# Mutating a nanobody against a Hyphomicrobiales nuclease-like protein

The target is a nuclease-like protein from Hyphomicrobiales: MILAAFLALLLATPAAAQERIHALDGDTIAVGRERIRIIGLDAPETFDARCPAEKRLGDRATAAMRQMVAQGVSIERAGAKDRYRRTLARVHFRGRDVADIMIERGLAMPYDCLAGYCPRRIDWCAKLGG

Starting nanobody, numbered sequentially: EVQLVESGGGLVQAGGSLRLSCAASGSISSIGIRGWYRQAPGKQRVVVASIFGDGSTYYSNSVKGRFTISRDNAKNTVYLQMNSLKPEDTAVYYCWLFGGDGQDYWGQGTQVTVSS

Modelled complex:
Amino acid sequence: MILAAFLALLLATPAAAQERIHALDGDTIAVGRERIRIIGLDAPETFDARCPAEKRLGDRATAAMRQMVAQGVSIERAGAKDRYRRTLARVHFRGRDVADIMIERGLAMPYDCLAGYCPRRIDWCAKLGG
Amino acid sequence: EVQLVESGGGLVQAGGSLRLSCAASGSISSIGIRGWYRQAPGKQRVVVASIFGDGSTYYSNSVKGRFTISRDNAKNTVYLQMNSLKPEDTAVYYCWLFGGDGQDYWGQGTQVTVSS
Repeated sequence: MILAAFLALLLATPAAAQERIHALDGDTIAVGRERIRIIGLDAPETFDARCPAEKRLGDRATAAMRQMVAQGVSIERAGAKDRYRRTLARVHFRGRDVADIMIERGLAMPYDCLAGYCPRRIDWCAKLGG
Repeated sequence: EVQLVESGGGLVQAGGSLRLSCAASGSISSIGIRGWYRQAPGKQRVVVASIFGDGSTYYSNSVKGRFTISRDNAKNTVYLQMNSLKPEDTAVYYCWLFGGDGQDYWGQGTQVTVSS
């Protein structure tokens, strides 16, 4: 009886703070209607993949991002948007930069913009030989 | 079906060198990535080095400047030259092949132990 009341309070507290966060792909998440481009990585596409190898790796990257998002992430917004009106942000999972985790798992490559200069995005199909 | 066989692991003192080899048998129409992962006790398997279908390479920060990945496409073999080895490099090393068809293959693993 008393234990059930405490569990209900604990469950209500986390649920009341939740935002609808979804992984769109391996380097993009959505918070409600806000799209967030994660700084530090370039992941293969899934919906817009141009070859089977890109799609397979992109699906893995998306699944990994979905799992981290479902367990909880924190978002450090950079205060800027890209040309597609996505919010630029770093994302952290259990105190670690998600970009580093994804790269470590072989699901993305480093992608850094320095002082407003961004290199060309990775052509994953060319890179994967597909 | 593709099978991957690693060789070249073993026990080495810190500062030493080892060369891992991974031969692929069977046929595959294209190769998207050949790479090496490692798994230390109680930790996740993480990428060490990759060579992509276009010939470009990737190295984790922990091995840059010490490890070199290379391939011999005629022998269907990828190599990992490991120099200046540290006790932190102690792990099971797995080779990985990710095909252009989207299929992936793993070797059985080879133990590398670096004594202090």

All structures and binding outcomes here are predictions, and none was checked by experiment.

## 1. Ile31Leu and Gly32Arg

In the binder's CDR1, Ile31 grazed target Leu128, while Gly32 brushed Lys127 and Leu128. The mutant ranked far below the starting design, which remained the current lead. No reliable binding mode emerged, leaving the cause unclear.

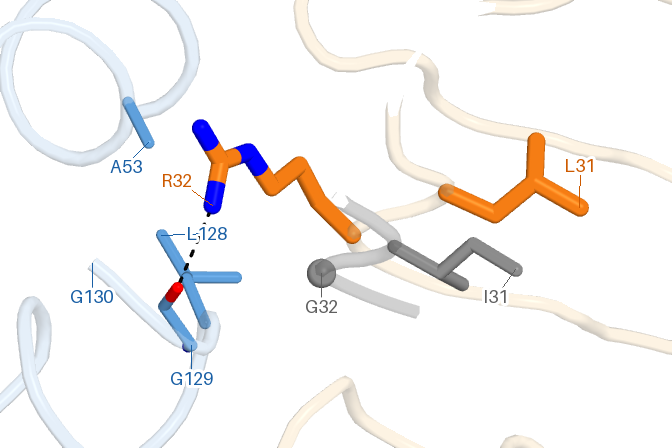
Gly32Arg and Ile31Leu near target Ala53, Leu128 and Gly129, with old side chains gray, new ones orange and target residues blue. Dashes in these pictures mark polar contacts in a single prediction; only those that persist from model to model count as bonds in the text.

## 2. Ser30Asn and Ser56Asp

CDR1's Ser30 lay at the edge of target Gly129, and CDR2's Ser56 hydrogen-bonded to target Lys127. Predicted binding fell sharply, and the model could not place the nanobody with confidence. An acid beside a lysine looks attractive, but it did not rescue this pair.

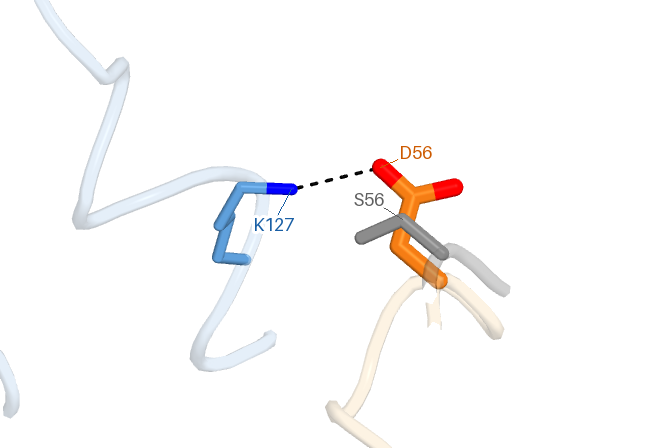
Ser56Asp beside target Lys127.

## 3. Phe52Ala and Tyr58Trp

Both CDR2 rings rested on target Met109, with Phe52 also reaching Lys127 and Tyr58 covering Ile103 and Pro110. This mutant underperformed badly in silico and had no dependable docking. Removing one ring while enlarging the other may have spoiled their fit on this largely hydrophobic patch.

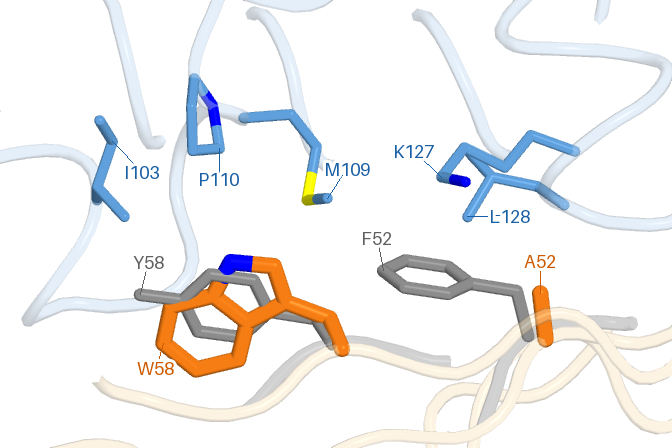
Tyr58Trp and Phe52Ala, overlaid on the earlier pose, with target Ile103, Met109, Pro110 and Lys127.

## 4. Ser30Gln and Phe52Trp

Binder Ser30 skimmed target Gly129, whereas Phe52 packed against Met109 and Lys127. By the model, the mutant was much less likely to bind. Its placement was uncertain, so crowding by the larger indole is only a guess.

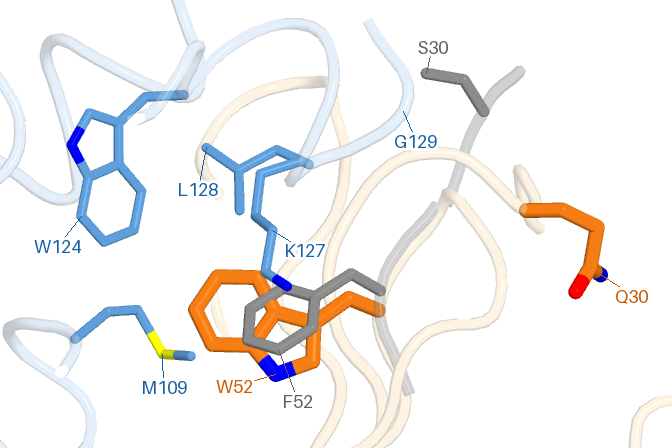
Phe52Trp and Ser30Gln with target Met109, Lys127 and Gly129.

## 5. Phe98Leu and Gly99Asn

In CDR3, Phe98 lay against the target's helical Ala53, Leu57 and Arg60, and Gly99 just reached Ala53. The pair ranked far lower, without a convincing complex. Leucine may cover the helix less well than a flat ring, or asparagine may constrain the loop.

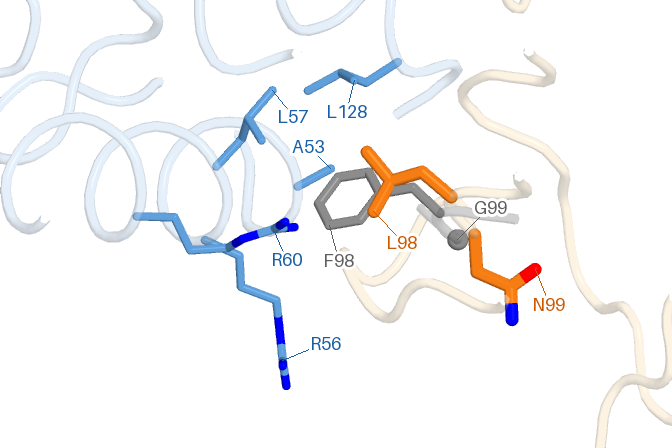
Phe98Leu and Gly99Asn with target Ala53, Leu57 and Arg60.

## 6. Tyr58Ser and Gly102Lys

Binder Tyr58 covered target Ile103, Met109 and Pro110, while CDR3's Gly102 sat loosely by Ala53, Arg56 and Arg60. Predicted binding was greatly reduced, and no pose could be trusted. Losing the ring or bringing a positive charge toward the arginines could each be responsible.

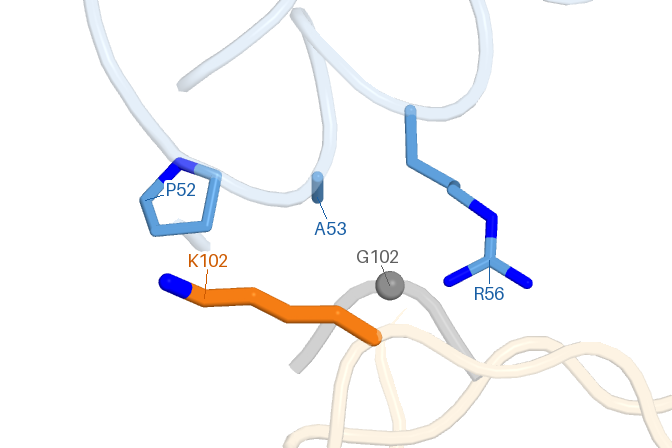
Gly102Lys, superposed on the earlier pose, near target Pro52, Ala53 and Arg56.

## 7. Asp54Trp and Gln103Trp

CDR2's Asp54 packed against target Lys127 and shared a backbone hydrogen bond with it. CDR3's Gln103 only grazed target Arg56. The mutant fell far behind in silico, with no settled orientation. Bulky indoles may fit poorly at these polar positions.

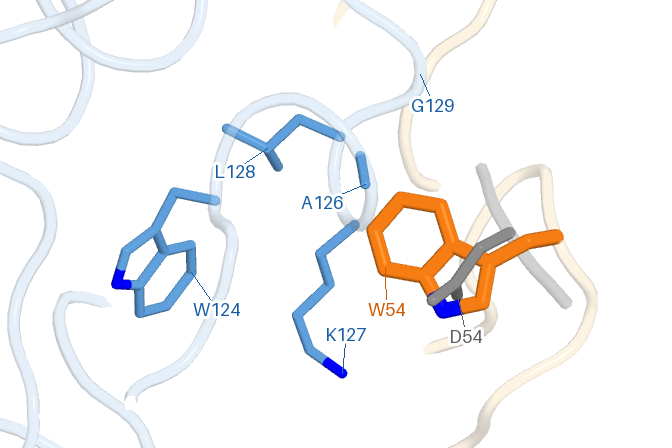
Asp54Trp, placed on the earlier pose, near target Trp124, Lys127 and Leu128.

## 8. Ile33Leu and Asp54Met

CDR1's Ile33 leaned on target Leu128, and Asp54 held Lys127. The ranking dropped steeply, and the binding mode was unresolved. The cost may have come from altered branching at binder position 33 or the lost charge at 54.

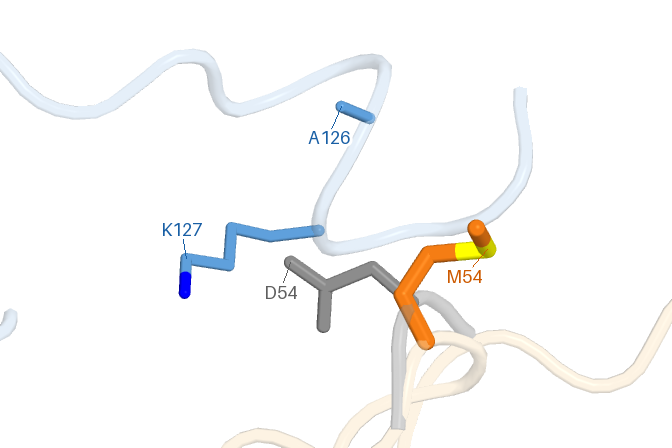
Asp54Met with target Ala126 and Lys127.

## 9. Asp54Ser and Tyr58Asn

These mutations replaced CDR2's contacts with target Lys127 and the Ile103, Met109 and Pro110 patch, respectively. The model rated binding far less likely and offered no credible arrangement. Small polar side chains probably supplied neither the charge nor the hydrophobic cover of the originals.

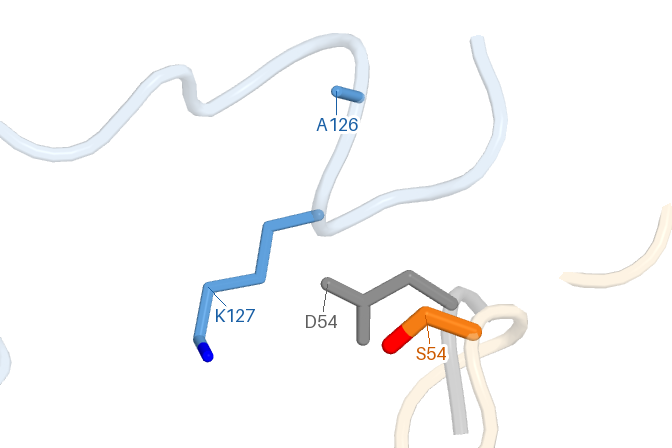
Asp54Ser, overlaid on the earlier pose, beside target Ala126 and Lys127.

## 10. Ile31Val and Gly32Arg

Binder Ile31 and Gly32 made only glancing contact around target Leu128. The mutant ranked lower, so the starting design was still the current lead.

Val31 had no stable contact, while Arg32 packed against target Ala53 and hydrogen-bonded to the Gly129 backbone. The binder's Gly100 backbone also bonded to target Arg56. These gains do not explain the decline, though alongside Arg32, valine at 31 was less damaging than leucine.

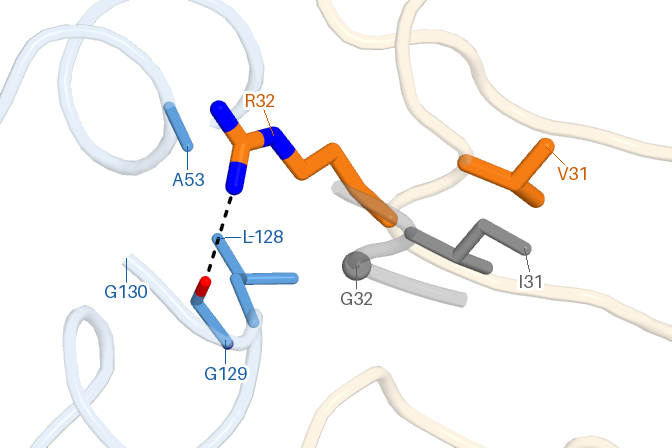
Gly32Arg and Ile31Val near target Ala53, Leu128 and Gly129.

## 11. Gly100Ser and Asp101Thr

In CDR3, Gly100 brushed target Pro52 and Ala53, and Asp101 had no consistent partner. The mutant outperformed the starting design in silico and became the current lead.

Ser100 formed a backbone-to-backbone hydrogen bond with target Ala53, and Thr101 lightly touched Pro52. Replacing glycine may have steadied the loop, although either mutation could have contributed.

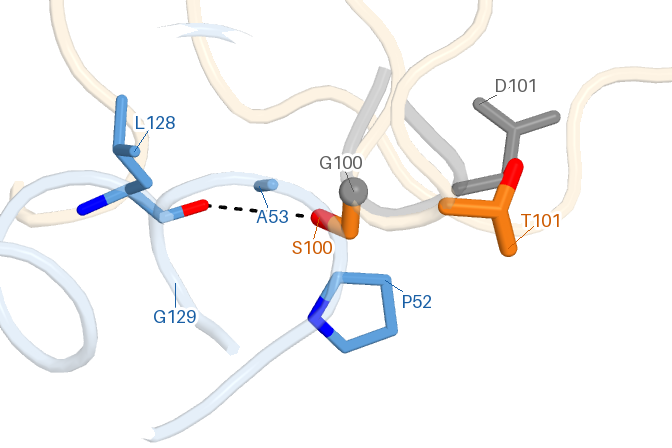
Gly100Ser and Asp101Thr with target Pro52, Ala53 and Leu128.

## 12. Tyr58Phe and Gly99Ser

Binder Tyr58 sat on target Ile103, Met109 and Pro110, with Gly99 at the fringe of Ala53. Predicted binding improved, and both mutations joined the current lead.

Phe58 and Ser99 kept the same partners, so the contacts give no clear explanation. The tyrosine hydroxyl appeared dispensable on this nonpolar surface, and serine may have stiffened CDR3.

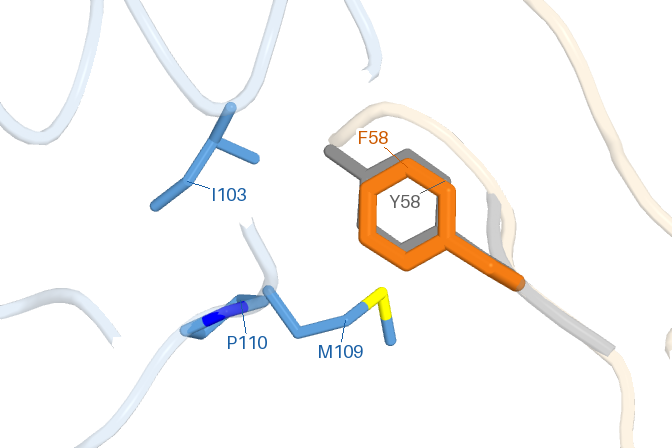
Tyr58Phe against target Ile103, Met109 and Pro110.

## 13. Ile31Met and Asp104Gln

Binder Ile31 skirted target Leu128, while CDR3's Asp104 formed salt bridges with Arg56 and Arg60. This mutant ranked far below the current lead.

Met31 found no lasting partner, and Gln104 kept only packing and a hydrogen bond with target Arg60. Elsewhere, binder Asp54 traded its backbone bond to target Lys127 for a salt bridge, among other rearrangements. Losing the charge opposite the arginines was the likeliest cause.

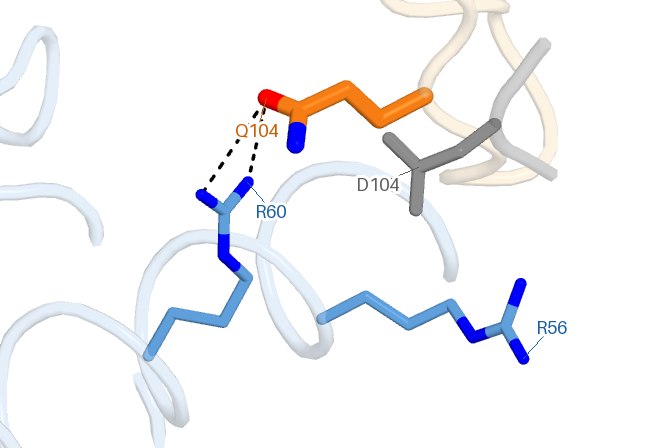
Asp104Gln facing target Arg56 and Arg60.

## 14. Gly53Tyr and Gly102Asp

Both binder glycines hydrogen-bonded through their backbones, Gly53 in CDR2 to target Lys127 and Gly102 to Arg56. By the model, the mutant was more likely to bind, and it took over as the current lead.

Both bonds survived, and Tyr53 added packing against target Leu128 and Gly129. Binder Phe98 left Ala53 for Arg60 and Leu128, while the Ser99 backbone bonded to Arg56. Extra buried surface and an acid near the arginines may both have helped, though Asp102 showed no salt bridge.

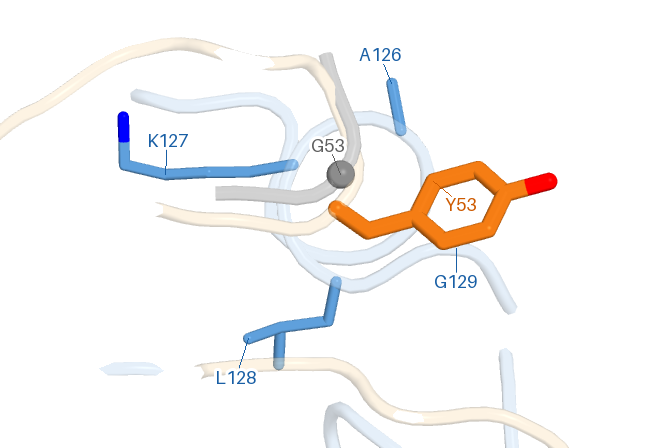
Gly53Tyr beside target Lys127, Leu128 and Gly129.

## 15. Asp54Met and Ser99Asn

Binder Asp54 had packing and a backbone bond with target Lys127, and Ser99's backbone bonded to Arg56. The pair underperformed the current lead by a wide margin in silico.

Asn99 preserved its bond, but Met54 kept only the packing. That points tentatively to position 54, perhaps because aspartate helps shape the CDR2 turn.

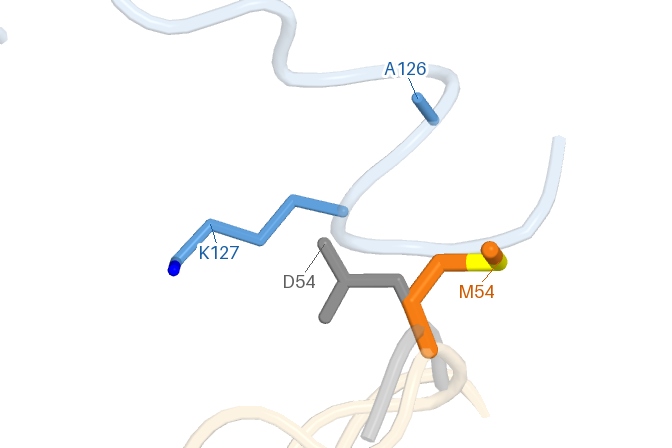
Asp54Met next to target Ala126 and Lys127.

## 16. Phe52Leu and Phe58Met

Binder Phe52 spanned target Met109 and Lys127, and Phe58 covered Ile103, Met109 and Pro110. Predicted binding was much reduced.

Leu52 reached only Lys127, and Met58 only Met109. Binder Asp54 again swapped its backbone bond for a salt bridge, and Ser100 stopped packing on target Ala53. Hydrophobicity alone seemed insufficient without the breadth of the rings.

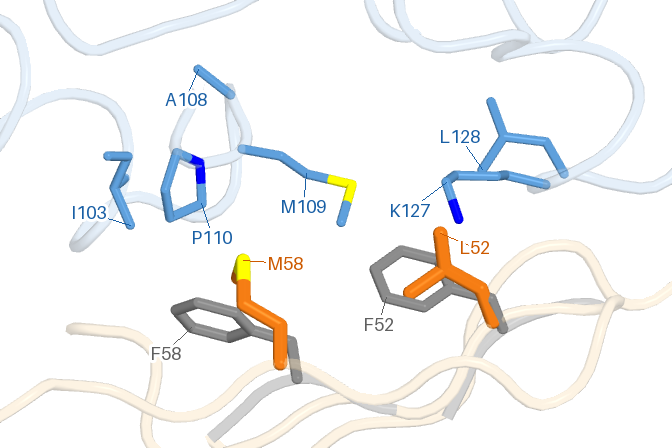
Phe58Met and Phe52Leu with target Ile103, Met109, Pro110 and Lys127.

## 17. Asp54Ser and Ser100Gly

Binder Asp54 engaged target Lys127, while Ser100 now packed on Ala53 and hydrogen-bonded to the Leu128 backbone. The mutant ranked much lower.

The nanobody shifted, leaving Ser54 grazing target Asp112 and Gly100 without a steady partner. Framework Gln44 lost its hydrogen bond to target Arg105, and Phe98 came off Arg60. Weakening both loops together probably let the binder slip.

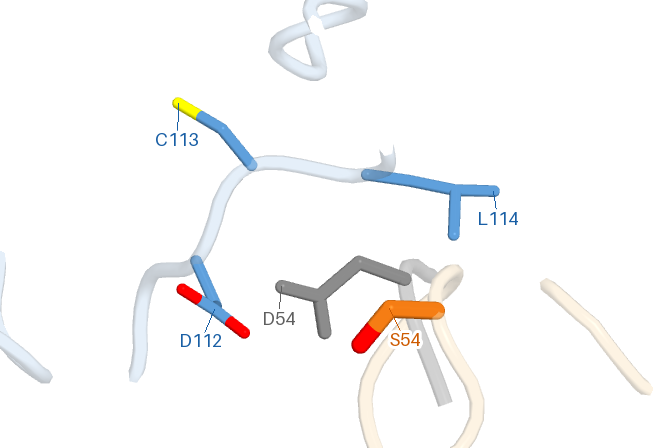
Asp54Ser, with the old binder superposed on the new pose, near target Asp112, Cys113 and Leu114.

## 18. Tyr53Glu and Ser100Glu

Binder Tyr53 bonded to the target's Lys127 backbone and lay over Leu128 and Gly129, while Ser100 bridged Ala53 and Leu128. Binding became far less likely by the model.

Glu53 retained the same partners, but Glu100 lost the hydrogen bond to Leu128. That loss, or the cost of placing charges against nonpolar residues, may explain the drop.

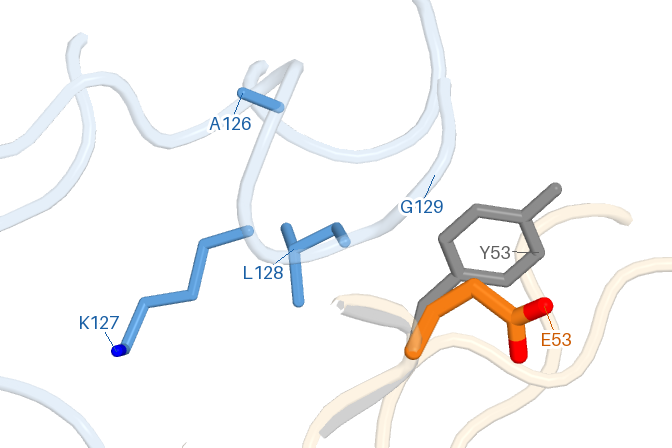
Tyr53Glu near target Lys127, Leu128 and Gly129.

## The final design and what the target wants

Mutant 14 was the best overall, ranking far above the start with a confidently predicted interface. It carried Gly53Tyr, Tyr58Phe, Gly99Ser, Gly100Ser, Asp101Thr and Gly102Asp.

Final sequence: EVQLVESGGGLVQAGGSLRLSCAASGSISSIGIRGWYRQAPGKQRVVVASIFYDGSTFYSNSVKGRFTISRDNAKNTVYLQMNSLKPEDTAVYYCWLFSSTDQDYWGQGTQVTVSS

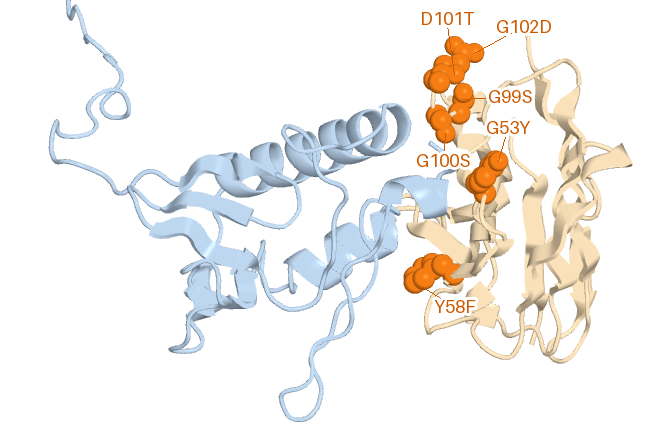
The final complex, with the target pale blue, the binder pale orange and side chains that differ from the start as orange spheres.

Mutations always came in pairs, so individual preferences are inferences. In CDR2, the predictions favor phenylalanines at 52 and 58 over the target's Met109 patch, and Tyr53 against Leu128 and Gly129. They also favor keeping Asp54 and Ser56 at target Lys127, with the backbone bonds from 53 and 54 intact.

In CDR3, they favor Phe98 against the target helix, small polar residues at 99 to 101, and aspartates at 102 and 104 near target Arg56 and Arg60. Binder Ile33 supported target Leu128, while framework Tyr37, Gln44, Val46 and Val47 held Glu104 and Arg105 and were never varied.

The predictions argue against shrinking or enlarging the rings at binder positions 52 and 58, removing the acids at 54 or 104, or putting a long charged side chain at 32, 100 or 102. No mutant that altered CDR1 ranked higher.